An antibody Fv against a bacterial Ig-like domain

The target is a bacterial Ig-like domain-containing protein from Porticoccus sp., and the sequence used may be just one domain of it. All structures and binding outcomes here are computed, and none has been measured.

Target sequence: MTASAGTTTTTIDKRSGTLNNLQVWEKITVFSIISGDTTGAATVLLNGIIQKIIVKITDFTTGDGSVDVSLTDNGDNTIFSVTNLADPATHVFSVSESIASEVNIILGFTDPTAAETVTVTLRGI

Starting design: VH: EVQLVESGGGLVQPGGSLRLSCAASGFTFSKFNMHWVRQAPGKGLEWLGEIDLDLGWIDYADSVKGRFTISADTSKNTAYLQMNSLRAEDTAVYYCAREDEKLDRGVFDYWGQGTLVTVSS VL: DIQMTQSPSSLSASVGDRVTITCRASQDIFYDLAWYQQKPGKAPKLLIYSANRLQSGVPSRFSGSGSGTDFTLTISSLQPEDFATYYCQQDLALPYTFGQGTKVEIK

Numbering runs sequentially along each chain, without an antibody scheme. H: and L: mark the binder's heavy and light chains, and residues without a prefix belong to the target.

The starting Fv lies mostly across the target's strands. H:Asp52 and H:Glu101 form salt bridges with Lys52 and Arg123, and H:Asp54 also pairs with Lys52. Nearby, H:Leu55 rests against Gln51, Lys52 and Arg123, H:Trp57 covers Val24, and H:Asp59 hydrogen-bonds to Ser16. From CDR-H3, H:Lys102 meets Val92 and H:Arg105 meets Thr121. Lys56 is held by H:Asp104, L:Asp32 and L:Ser50. The light chain also sets L:Phe30 against Val30, L:Tyr31 against Thr58 and Thr117, L:Arg53 against Pro88, and L:Leu94 against Lys14.

The first step is L:S50Y, which is expected to weaken the complex. In CDR-L2, the serine hydrogen-bonds to Lys56, whereas the tyrosine only leans on Lys56 and Thr58. H:Asp104 stops packing against Lys56, H:Leu55 loses Lys52, and H:Asp59 loses its bond to Ser16. The ring may be too bulky for the polar group around Lys56. The starting design remains the running best.

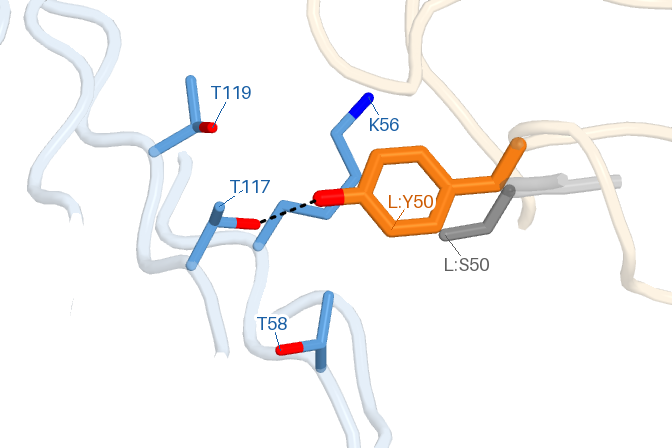
L:S50Y beside target Lys56, Thr58, Thr117 and Thr119, with the old side chain in gray, the new one in orange and target residues in blue. In every panel, a dashed line is a polar contact in that particular model; the discussion ignores those that don't recur across predictions.

With L:S50R, the binder likely ranks below the running best. The arginine reaches to Ala89, giving up the hydrogen bond to Lys56, and the packing of H:Asp104 against that lysine goes too. A positive charge is a poor neighbor for lysine, but what arginine and tyrosine share is size and the lost bond, which suggests a small polar residue fits here. Serine stays.

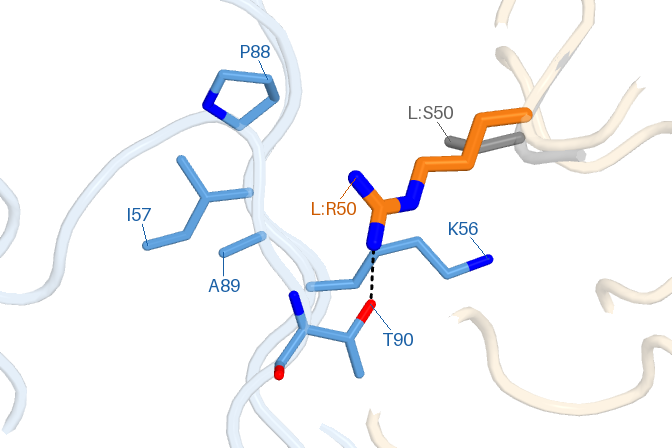
L:S50R with target Lys56, Ile57, Pro88, Ala89 and Thr90.

Next comes H:W57D, and the binder is predicted to bind far less readily. The CDR-H2 tryptophan lays a broad, largely nonpolar surface on Val24, which a short carboxylate cannot supply. The variant cannot be placed reliably on the target, so its contacts are unknown. The mutation is dropped.

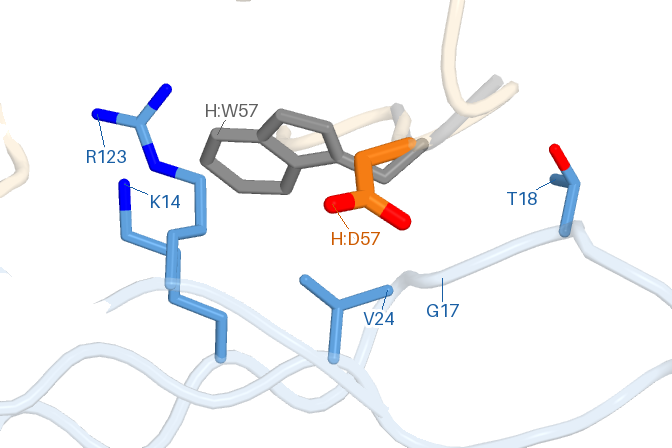
H:W57D, laid onto the earlier design's pose, with target Lys14, Gly17, Thr18, Val24 and Arg123.

Note: H:R105F is expected to weaken the complex greatly. The CDR-H3 arginine lies against Thr121, offering a flexible stem and a charged, hydrogen-bonding tip. Phenylalanine is rigid and nonpolar, and the model finds no trustworthy arrangement for it. Lost polarity or altered shape could be responsible, and the arginine is retained.

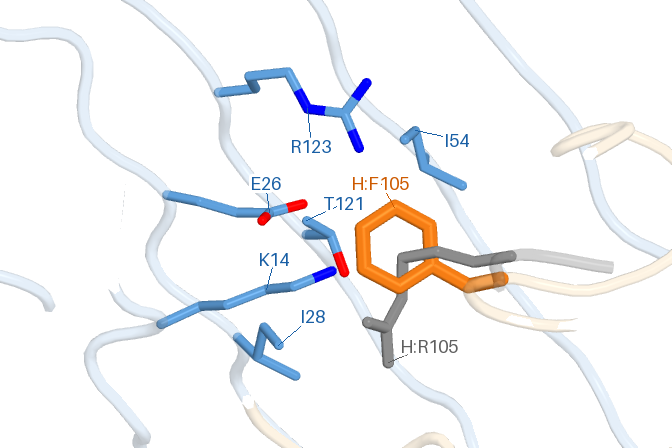
H:R105F with target Lys14, Glu26, Ile28, Ile54, Thr121 and Arg123.

With H:W57N, the binder likely falls far below the running best. The tryptophan's cover over Val24 is removed, and again the binding geometry is too uncertain to read. Neutral asparagine fares much like aspartate, so the likelier cause in both cases is the missing ring, more than the added charge. Tryptophan stays.

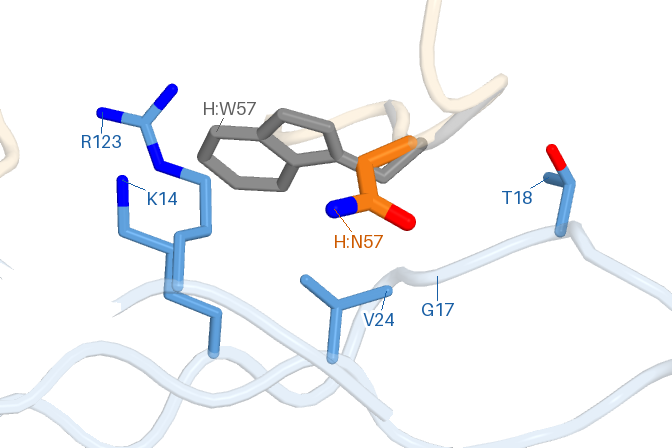
H:W57N, laid onto the earlier design's pose, with target Lys14, Gly17, Thr18, Val24 and Arg123.

The next step, H:R105Y, gives a binder predicted to engage the target less readily. The tyrosine trades the contact with Thr121 for hydrogen bonds to Glu26 and Arg123, and it nestles against those residues and Ile54. Its hydroxyl may explain why the setback is smaller than with phenylalanine. Still, the new contacts do not make up for the arginine, perhaps because neither ring offers a positive charge near Glu26. It is not kept.

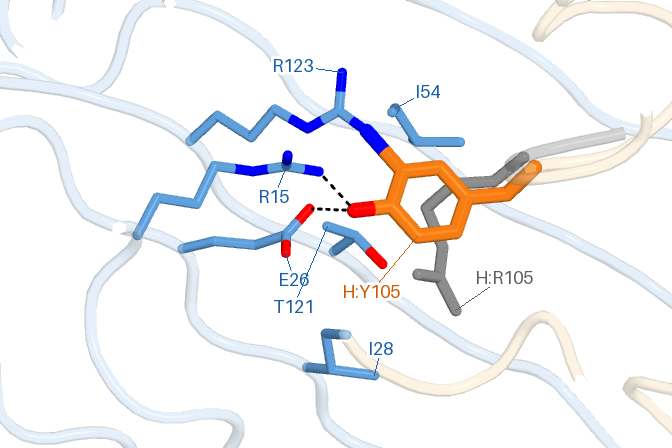
H:R105Y with target Arg15, Glu26, Ile28, Ile54, Thr121 and Arg123.

Note: H:E101D is expected to loosen the complex. In CDR-H3, the glutamate bridges Lys52 and Arg123, while aspartate, one methylene shorter, reaches only Lys52. The bond from H:Asp59 to Ser16 also disappears. With the charge unchanged, reach appears to be what matters, and the starting design is still the running best.

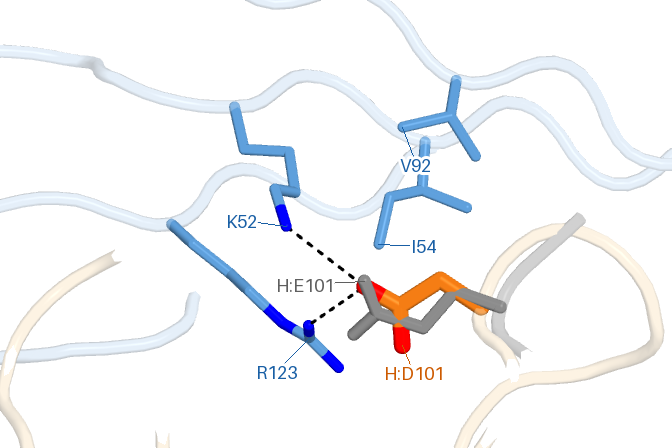
H:E101D with target Lys52, Ile54, Val92 and Arg123.

With H:I58V, the binder likely ranks above the running best. The CDR-H2 isoleucine only grazes Gly17 and Thr18. With valine, the backbone at this position hydrogen-bonds to the backbone of Thr18. The side chain itself makes no such bond, so the inference is that a smaller branched residue lets the main chain settle against the target strand. H:I58V is carried forward in the new running best.

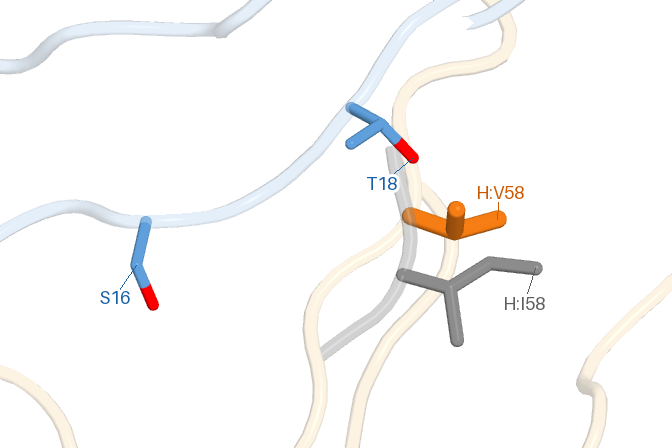
H:I58V with target Ser16 and Thr18.

After L:Y31F, the binder is predicted to bind about as before. In CDR-L1, phenylalanine sits against Thr58 and Thr117 just as tyrosine does. The ring seems to do the work, with little depending on the hydroxyl. The running best keeps its tyrosine.

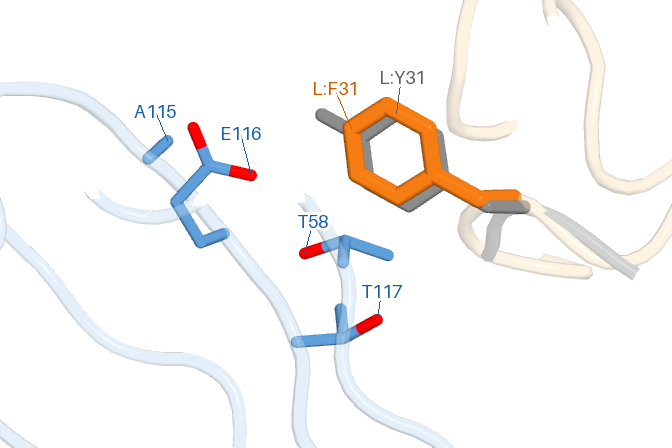
L:Y31F with target Thr58, Ala115, Glu116 and Thr117.

Note: L:D91Y is expected to weaken the complex. The CDR-L3 aspartate makes only glancing contact with Lys56, and so does the tyrosine, so the contacts do not explain the result. Removing a negative charge near the lysine or crowding the loop are both possible causes. The mutation is dropped.

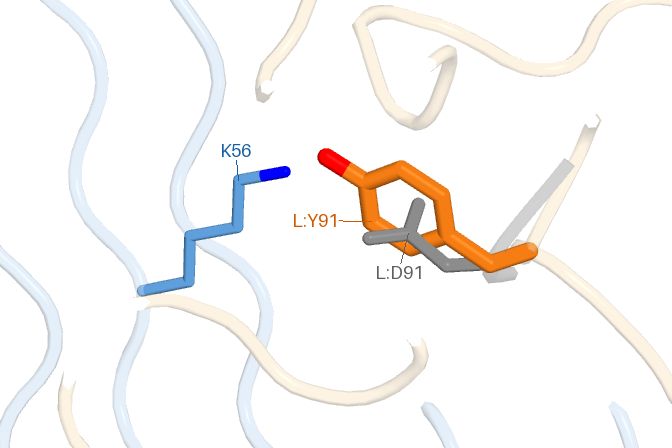
L:D91Y with target Lys56.

With L:L94E, the binder likely moves ahead of the running best. This CDR-L3 leucine, beside Lys14 at the start, rests against Arg15 in the running best. Glutamate lies along Lys14 and forms a salt bridge with it. An acid plausibly suits this basic stretch because it can both touch the lysine's stem and pair with its charge. The running best is now H:I58V/L:L94E.

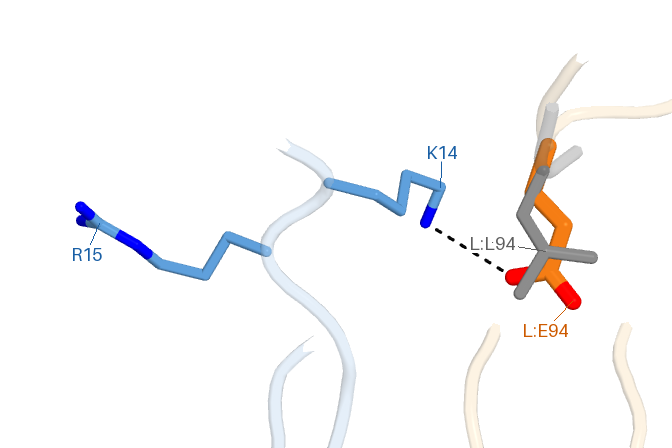
L:L94E with target Lys14 and Arg15.

The following step is L:D91E, and predicted binding stays about level. The longer acid turns a marginal contact with Lys56 into a salt bridge, and H:Arg105 gains one with Glu26. Lys56 already has acidic partners in H:Asp104 and L:Asp32, so another may add little. A new salt bridge evidently does not guarantee a gain, and the aspartate stays.

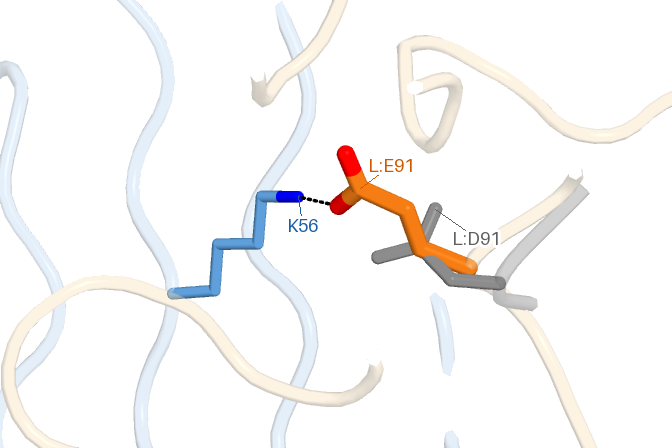
L:D91E with target Lys56.

Note: L:F30Q is expected to weaken the complex greatly. In the running best, this CDR-L1 phenylalanine spans Thr10, Val30 and Thr117, but glutamine touches only Val30. The heavy chain is affected too: H:Val58 loses its backbone bond to Thr18, H:Asp59 comes away from Ser16, and H:Glu101 from Ile54. A new salt bridge between H:Arg105 and Glu26 does not compensate. The ring may help seat the whole Fv, and it is retained.

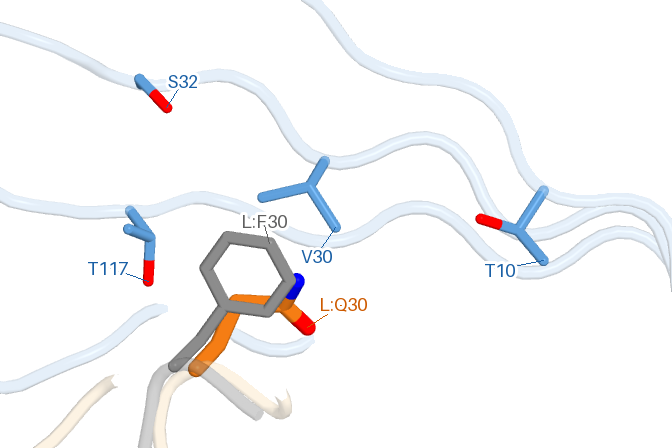
L:F30Q with target Thr10, Val30, Ser32 and Thr117.

With L:F30I, the binder likely ranks below the running best. Isoleucine also keeps only Val30 of the phenylalanine's partners. Salt bridges appear from H:Asp62 to Arg15 and from H:Arg105 to Glu26, and L:Tyr31 now meets Lys56. Against this, the bridges from H:Asp52 to Arg123 and from H:Asp59 to Lys14 break, and H:Glu101 leaves Ile54. The milder loss than with glutamine suggests that nonpolar character helps, but that the patch also needs the breadth of a ring. Phenylalanine stays.

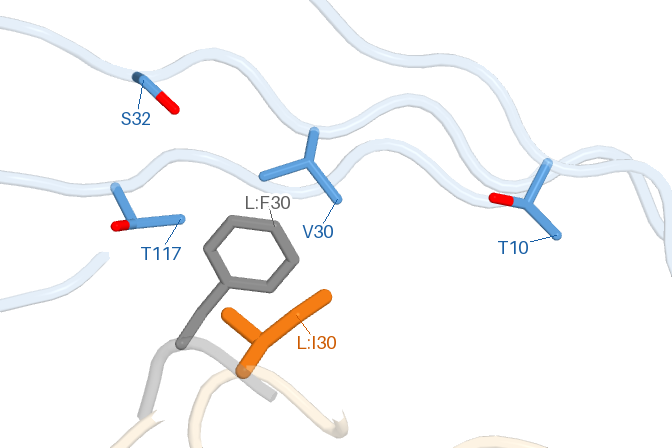
L:F30I with target Thr10, Val30, Ser32 and Thr117.

The best design overall is H:I58V/L:L94E. It is predicted to bind better than the starting design, with moderate confidence in the modelled interface.

Final design: VH: EVQLVESGGGLVQPGGSLRLSCAASGFTFSKFNMHWVRQAPGKGLEWLGEIDLDLGWVDYADSVKGRFTISADTSKNTAYLQMNSLRAEDTAVYYCAREDEKLDRGVFDYWGQGTLVTVSS VL: DIQMTQSPSSLSASVGDRVTITCRASQDIFYDLAWYQQKPGKAPKLLIYSANRLQSGVPSRFSGSGSGTDFTLTISSLQPEDFATYYCQQDLAEPYTFGQGTKVEIK

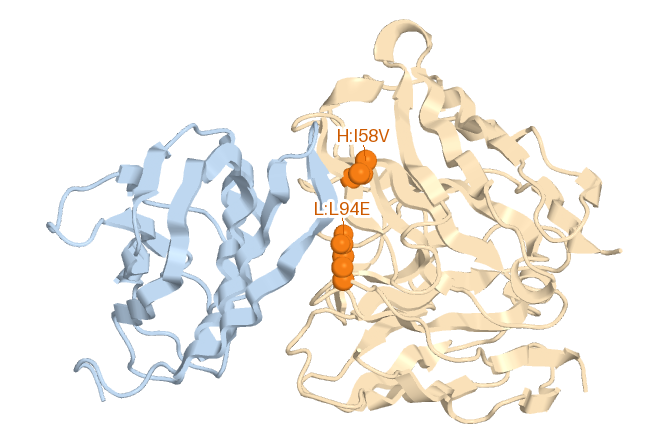
The whole final complex, with the target in pale blue, the binder in pale orange and the side chains that differ from the start as orange spheres.

For this target, the predictions favor acids placed to reach its basic residues. H:Glu101 needs its full length to join H:Asp52 in bridging Lys52 and Arg123, and L:Glu94 pairs with Lys14 alongside H:Asp59. Lys56 is served by H:Asp104, L:Asp32 and the small hydroxyl side chain of L:Ser50, with either acid acceptable at L:91.

They also favor broad rings on the uncharged patches: H:Trp57 over Leu19 and Val24, L:Phe30 across Thr10, Val30 and Thr117, and tyrosine or phenylalanine at L:31. Arginine is preferred at H:105, where it lies against Ile28 and Ile54 and hydrogen-bonds to Thr121. Valine is preferred at H:58, where the backbone pairs with Thr18.

The changes they disfavor are bulky residues at L:50, tyrosine at L:91, a shorter acid at H:101, phenylalanine or tyrosine at H:105, small polar residues at H:57, and loss of the ring at L:30.